The target is the NAD(+)-dependent, decarboxylating 6-phosphogluconate dehydrogenase (gndA) of Haloferax volcanii.

Target sequence: MQLGVIGLGRMGRIVVDRVLDAGHEVVAFDLSAEAVAAAADAGAEPADSVADLVDRLGDDKRIWLMVPAGDAVDATLDDLDPHLDGDDVVVDGGNSHFEESVRRAEACSAAYLDCGTSGGPAGAELGFSLMVGGPQWAYDELTPVFDAVATGPDGHGHMGDSGSGHYVKMVHNGVEYALMQAYGEGFELLAEGRYDLDLESVAKTWNNGAVIRSWLLELCEEAFREEGSDLGDVDDHVAGGSTGTWTVQEALEQEVPVPLIYQSLAERFGSRADDRFSRRLANRLRYGFGRHEVARKDD

Starting nanobody, numbered sequentially: QVQLVETGGGLVQPGGSLRLSCTASGFTFSKYAMNWVRQAPGKGLEWLSLISWSGGSTYYADSVKGRFTISRDNAKNTLYLQMNSLQPDDTAVYFCARITYKENPETGYDTYSFDYWGQGTQVTVSS

Backbone model:
Amino acid sequence: MQLGVIGLGRMGRIVVDRVLDAGHEVVAFDLSAEAVAAAADAGAEPADSVADLVDRLGDDKRIWLMVPAGDAVDATLDDLDPHLDGDDVVVDGGNSHFEESVRRAEACSAAYLDCGTSGGPAGAELGFSLMVGGPQWAYDELTPVFDAVATGPDGHGHMGDSGSGHYVKMVHNGVEYALMQAYGEGFELLAEGRYDLDLESVAKTWNNGAVIRSWLLELCEEAFREEGSDLGDVDDHVAGGSTGTWTVQEALEQEVPVPLIYQSLAERFGSRADDRFSRRLANRLRYGFGRHEVARKDD
Amino acid sequence: QVQLVETGGGLVQPGGSLRLSCTASGFTFSKYAMNWVRQAPGKGLEWLSLISWSGGSTYYADSVKGRFTISRDNAKNTLYLQMNSLQPDDTAVYFCARITYKENPETGYDTYSFDYWGQGTQVTVSS
Repeated sequence: MQLGVIGLGRMGRIVVDRVLDAGHEVVAFDLSAEAVAAAADAGAEPADSVADLVDRLGDDKRIWLMVPAGDAVDATLDDLDPHLDGDDVVVDGGNSHFEESVRRAEACSAAYLDCGTSGGPAGAELGFSLMVGGPQWAYDELTPVFDAVATGPDGHGHMGDSGSGHYVKMVHNGVEYALMQAYGEGFELLAEGRYDLDLESVAKTWNNGAVIRSWLLELCEEAFREEGSDLGDVDDHVAGGSTGTWTVQEALEQEVPVPLIYQSLAERFGSRADDRFSRRLANRLRYGFGRHEVARKDD
Repeated sequence: QVQLVETGGGLVQPGGSLRLSCTASGFTFSKYAMNWVRQAPGKGLEWLSLISWSGGSTYYADSVKGRFTISRDNAKNTLYLQMNSLQPDDTAVYFCARITYKENPETGYDTYSFDYWGQGTQVTVSS
């Protein structure tokens, strides 16, 4: 089939390349001329603008958006919408908040699929896991494209109504935070415990038959191989947290307890502070009732 | 060495018009999307408008739609902002900026980043 792709950053190029490799046709546009030229070198038909891309597509347009989340998605949809009708399909393969995806689905003249995309740069070789929300008929129409972009036939699924794709992806990232924290705590205990261990070997052994095997654990093995068991000079400041924060906010709104996800997010926030008021007060209170000597900052 | 130089700022009465220019050098201008951004006194940066590398797609913030028009002349390596119906709250330093991709380190998805900026040109709208 013929697919329009708008947004040719690293992940958008993976979509283009995989769809072309499956024998489909691609019309590609990006704000960067170099990105368009690279997609053309790979076999895509280049477009000079969103309007040009639309003109090159046939009836019943199928368009995949892989643009940065936020205003860029809305700007792209505003540019597209005068050319769209209810027989067309737009896939938002980016990382939007699910509520934005519901709003966009309601406003869009085409059928709108929100597609949570997991796998990052590894998707080039392995394919992605795709979590798709929106109209069932639109999902069914794009199955050949999802088959091409995903790891295989089981690597994509229709989650439910509009917003459910980005919603399920958001929750996946919340779970990922908790798993990363759990692995981190376990390996820290092993690293600081009573035995002198090769943590690459531990991770490798665990990932070959143990119940806790995972892709995350494979990445732990790789990290210890590349940095050593002490993680070399890797810093303990953990940035990010947007989708984990969204997961916690949604859990609070729905009154669903997610204590492991809450704690993992709190640990990330704590990693960014090195002078905690709460600890200074706790230390001072030990003097106030227990008569313990108070540690003072070195002046 | 990448350089962006804004010109065309100045003092204008409410309801007036100005045309800003941004001359680019040190890179292949026609390969990049470009922005206009402003900073009013005591306020943060406000994105205004974006234009694709070819000029074929343009985007505007709601605050300036219908009043401002972004354009480019790739043969002259110049970006333009035509500003009409100016009001006192349009008073700001106006910058042109080049867009590039940046990987979001948390998610692996791409984000936009502004890697090179001009020095800015002052626009003052006053009676």

Every structure and binding outcome here is a computed prediction; none is measured.

Step 1. I99T with D110E, both in CDR3, is expected to leave binding about as it is. Neither side chain at 99 holds a contact. Binder E110, like the aspartate, lies against target G9 and R10 and hydrogen-bonds to the R10 backbone, so the two acids seem interchangeable. Binder Y109 gains a backbone hydrogen bond at target G93, while binder Y101 loses packing against target L8, G9 and D30. The start remains the running best.

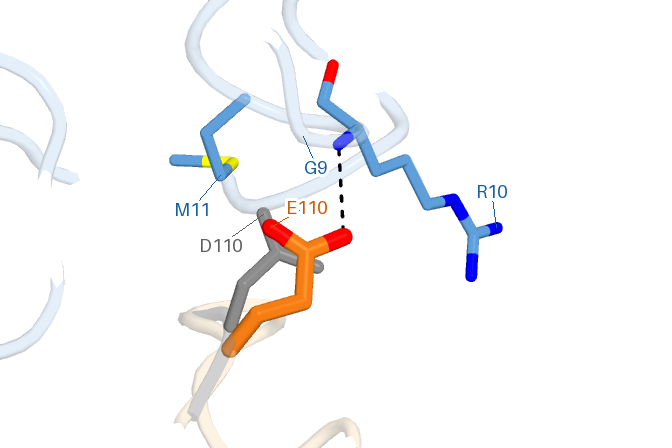
D110E beside target G9, R10 and M11, with the old side chain gray, the new one orange and target residues blue. Dashes in these pictures mark polar contacts in a single prediction; the text follows the consensus of the predictions, so the two can differ.

Step 2. A33I in CDR1 and Y59K in CDR2: predicted binding is far weaker. Binder A33 had touched target L31, and binder Y59 had rested on target A75 and D79, hydrogen-bonding to the latter. The mutant cannot be placed reliably, so its contacts are unknown. Crowding at 33 or loss of the tyrosine could be responsible. Both mutations are dropped.

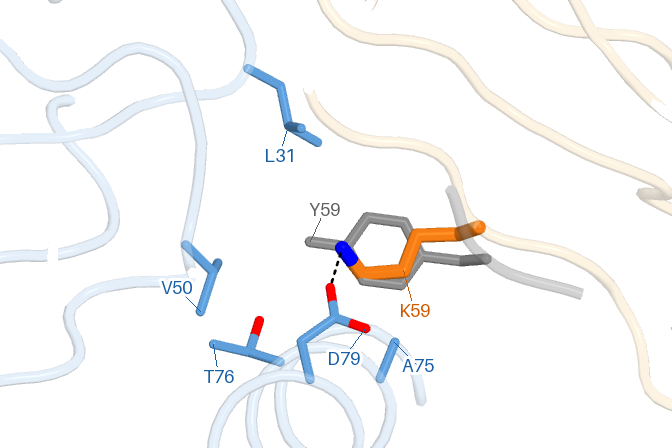
Y59K with target V50, A75, T76 and D79.

Step 3. When W53L and Y109Q go into the binder, predicted affinity falls sharply. In CDR2, W53 had covered target L31, S32, A33 and D48 and hydrogen-bonded to the D30 backbone. In CDR3, Y109 had sat among target M11, M66, G94, N95 and T117. No trustworthy complex emerges. Smaller side chains probably cannot replace these broad rings, though the two losses cannot be separated. Neither mutation is kept.

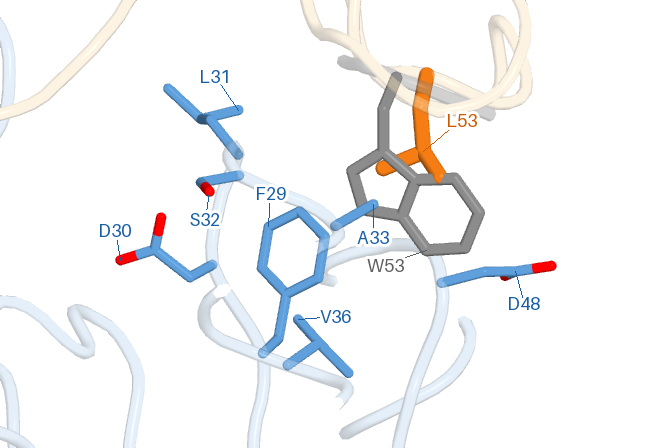
W53L with the target stretch F29 to A33 and D48.

Step 4. Assessed with I99T and D110S, the binder outperforms the running best in the prediction. T99 still has no stable partner. S110 gives up target G9 and R10 and only grazes P68. Binder Y109 trades its backbone hydrogen bond from target T117 to G93, and binder Y101 leaves target L8. Step 1 also carried I99T, so the difference points to serine, perhaps because it removes a negative charge near target D30. Both mutations carry forward.

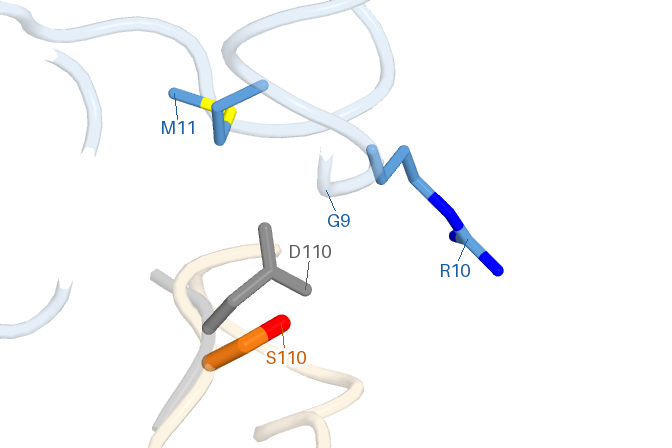
D110S beside target G9, R10 and M11.

Step 5. It would seem that L50R with Y101W leaves modelled affinity far lower. In CDR2, R50 still touches target L31, but brings a charge to a hydrophobic contact. In CDR3, W101 loses the tyrosine's packing and hydrogen bond with target D30 and finds no replacement. Either could account for the drop, and both are discarded.

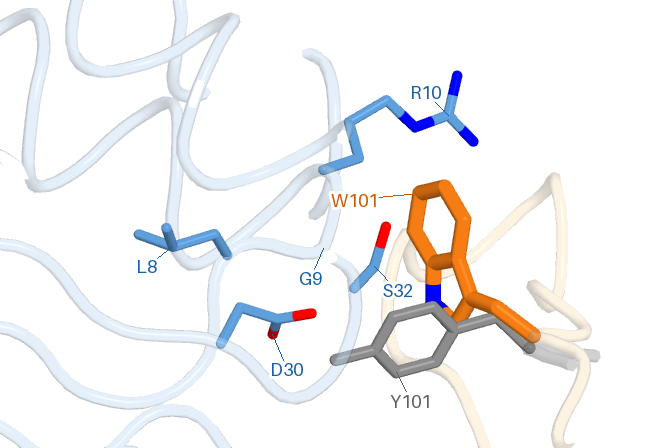
Y101W with target L8, G9, D30 and S32.

Step 6. Swapped into the running best, E106F and Y116S do not appreciably alter computed binding. In CDR3, E106 had only brushed target P121, and the phenylalanine merely brushes G120 and P121, apparently burying too little to matter. Position 116 makes no lasting contact with either side chain. The running best stands.

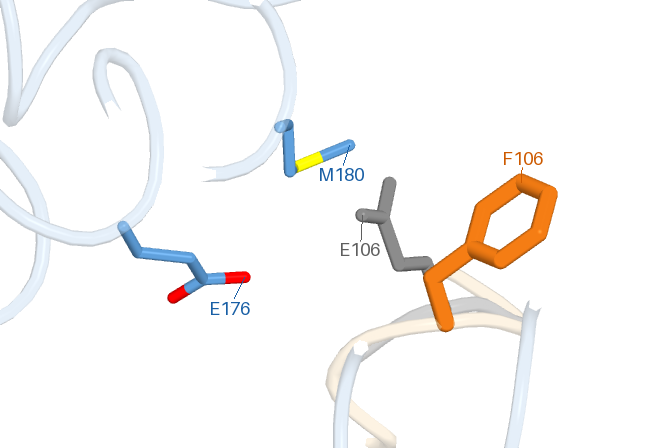
E106F with target E176 and M180.

Step 7. Y101R with S110V is expected to leave binding roughly unchanged. Binder R101 forms a salt bridge with target D30, the tyrosine's former partner, and hydrogen-bonds to the L8 backbone. Binder V110 sits more fully on target P68 than serine did. Elsewhere, binder K65 and P105 gain polar contacts, but binder K31 loses its backbone bond to target A33 and binder Y112 leaves target A72. Gains and losses may cancel. Neither mutation is retained.

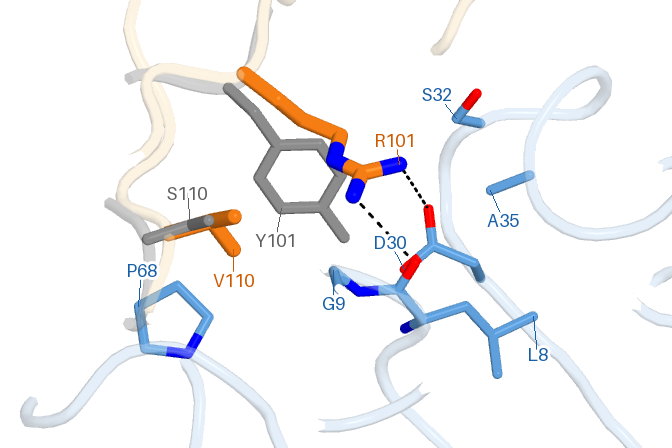
Y101R and S110V with target L8, G9, D30 and P68.

Step 8. S110I alone in the binder: predicted binding strengthens. Where serine hardly reached target P68, isoleucine packs against both G9 and P68. Binder Y101 also gains packing and a backbone hydrogen bond at target S32. A branched hydrocarbon plausibly suits the space between a glycine and a proline ring. I110 joins the running best.

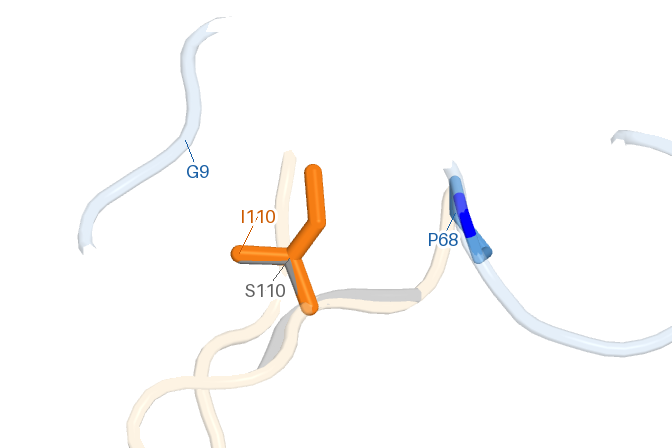
S110I with target G9 and P68.

Step 9. When T58K, I110V and Y116V go into the binder, predicted affinity holds. Position 58 in CDR2 and position 116 engage nothing steadily, before or after. The shorter V110 keeps target P68 but loses G9, and binder Y101 lets go of target S32. Those losses bring no evident cost in this combination, which the contacts do not explain. The running best is unchanged.

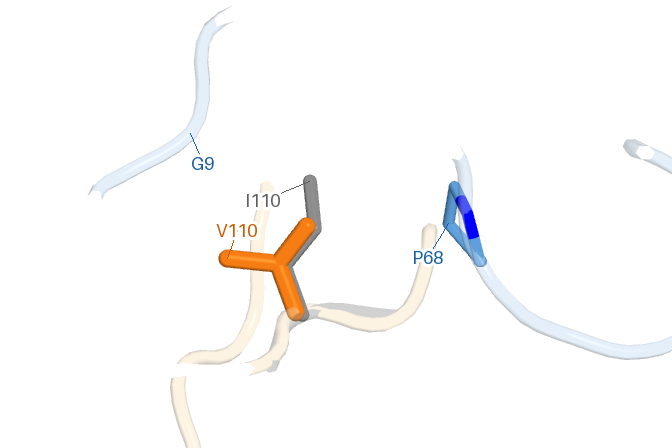
I110V with target G9 and P68.

Step 10. Assessed with S57T, I110R and S113T, the binder is predicted to perform like the running best. R110 keeps target G9 and exchanges P68 packing for a salt bridge with D30. In CDR2, T57 preserves the hydrogen bond to the target V50 backbone, while 113 in CDR3 stays unengaged. Binder Y59 gains target T76 but loses its hydrogen bond to D79, binder K65 pairs with target D78, and binder Y101 stops packing against target D30. It looks like an even trade, and nothing carries forward.

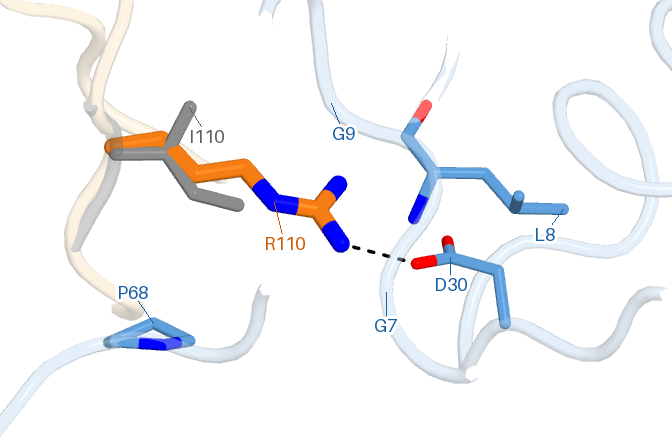
I110R with target G9, D30 and P68.

Step 11. It would seem that I110M, S113T and Y116V together leave computed affinity lower. M110 touches target G9 but loses P68, and positions 113 and 116 still lack partners. Valine had kept target P68 and arginine had replaced it with a salt bridge. Methionine does neither, a possible reason for the drop, although the other mutations may contribute. All three are dropped.

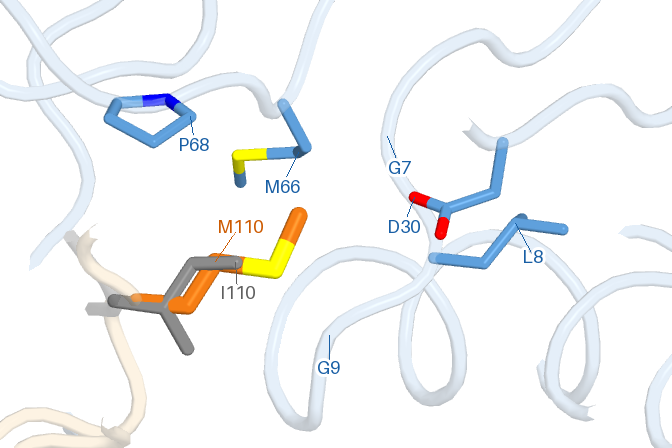
I110M with target G9, D30, M66 and P68.

Step 12. Swapped into the running best, S113T and Y116S slightly impair modelled binding. Neither CDR3 position has a persistent target contact before or after, so the contacts offer no explanation. The pair is set aside.

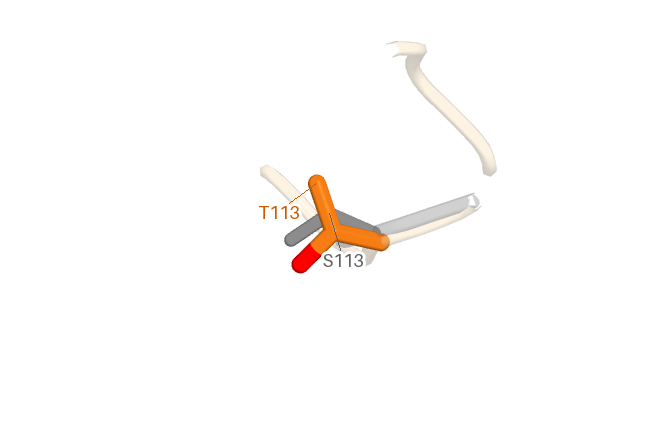
S113T, with no target residue near enough to draw.

Step 13. T99L, Y101F and I110R together are expected to improve binding slightly. Binder L99 reaches target L31, a hydrophobic contact that threonine lacked. Without the hydroxyl, binder F101 loses the hydrogen bonds to target D30 and S32 and only skims that stretch. Binder R110 again leaves target P68, keeps G9 and forms a salt bridge with D30. Arginine may take over the acid from tyrosine while leucine adds packing, but no mutation is isolated. All three carry forward.

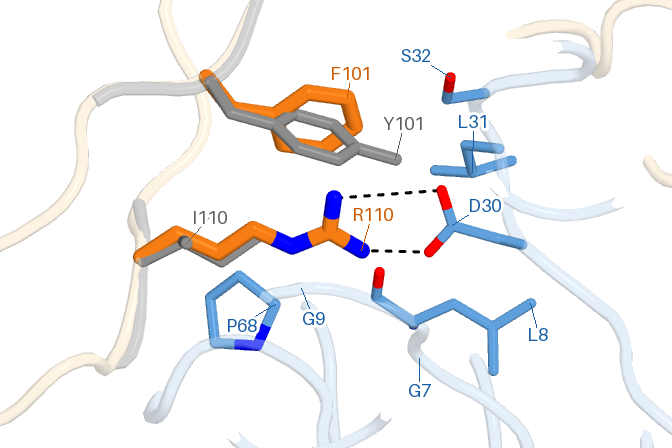
I110R and Y101F with target G9, D30, L31, S32 and P68.

Step 14. S57T, K102T and S113T in the binder: predicted binding stays about the same. T57 keeps the bond to the target V50 backbone, but both it and binder Y59 lose hydrogen bonds to target D79, suggesting that these are dispensable. CDR3 positions 102 and 113 form no stable contacts either way. None of the mutations is kept.

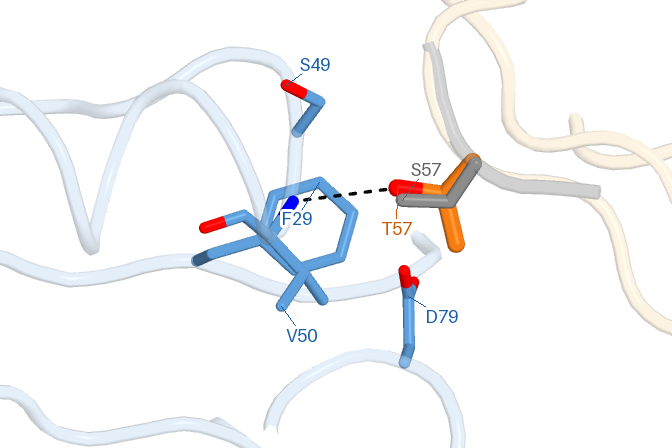
S57T with target F29, S49, V50 and D79.

The overall best is the design from step 13. It differs from the start by I99L, Y101F and D110R, has a confidently modelled interface, and is predicted to bind far better.

Final sequence: QVQLVETGGGLVQPGGSLRLSCTASGFTFSKYAMNWVRQAPGKGLEWLSLISWSGGSTYYADSVKGRFTISRDNAKNTLYLQMNSLQPDDTAVYFCARLTFKENPETGYRTYSFDYWGQGTQVTVSS

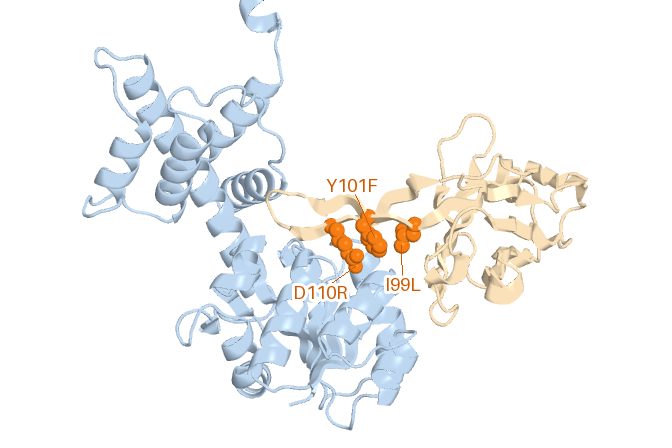
The final complex, with the target pale blue, the binder pale orange and the side chains that differ from the start as orange spheres.

The predictions favor a binder that surrounds target L31 with nonpolar and aromatic side chains, here binder A33, L50, W53, L99 and Y112. Rings cover other patches too: binder Y59 on target A75 and D79, and binder Y109 among target M11, M66, G94 and N95. Small hydroxyl residues at binder 54 and 57 bond to the backbone at target D48 and V50, and binder E103 pairs with target R10, though binder 54, 103 and 112 are never varied.

At binder 110, the predictions favor isoleucine against target G9 and P68, or arginine reaching target D30, over an acid and probably over methionine. With arginine there and leucine at 99, position 101 can do without its hydroxyl. Mutations at binder 58, 102, 106, 113 and 116 show no predicted benefit in the combinations tried. The changes to avoid, each tested only as a pair, are enlarging binder A33 while replacing Y59, removing the rings at 53 and 109, and charging 50 while putting tryptophan at 101.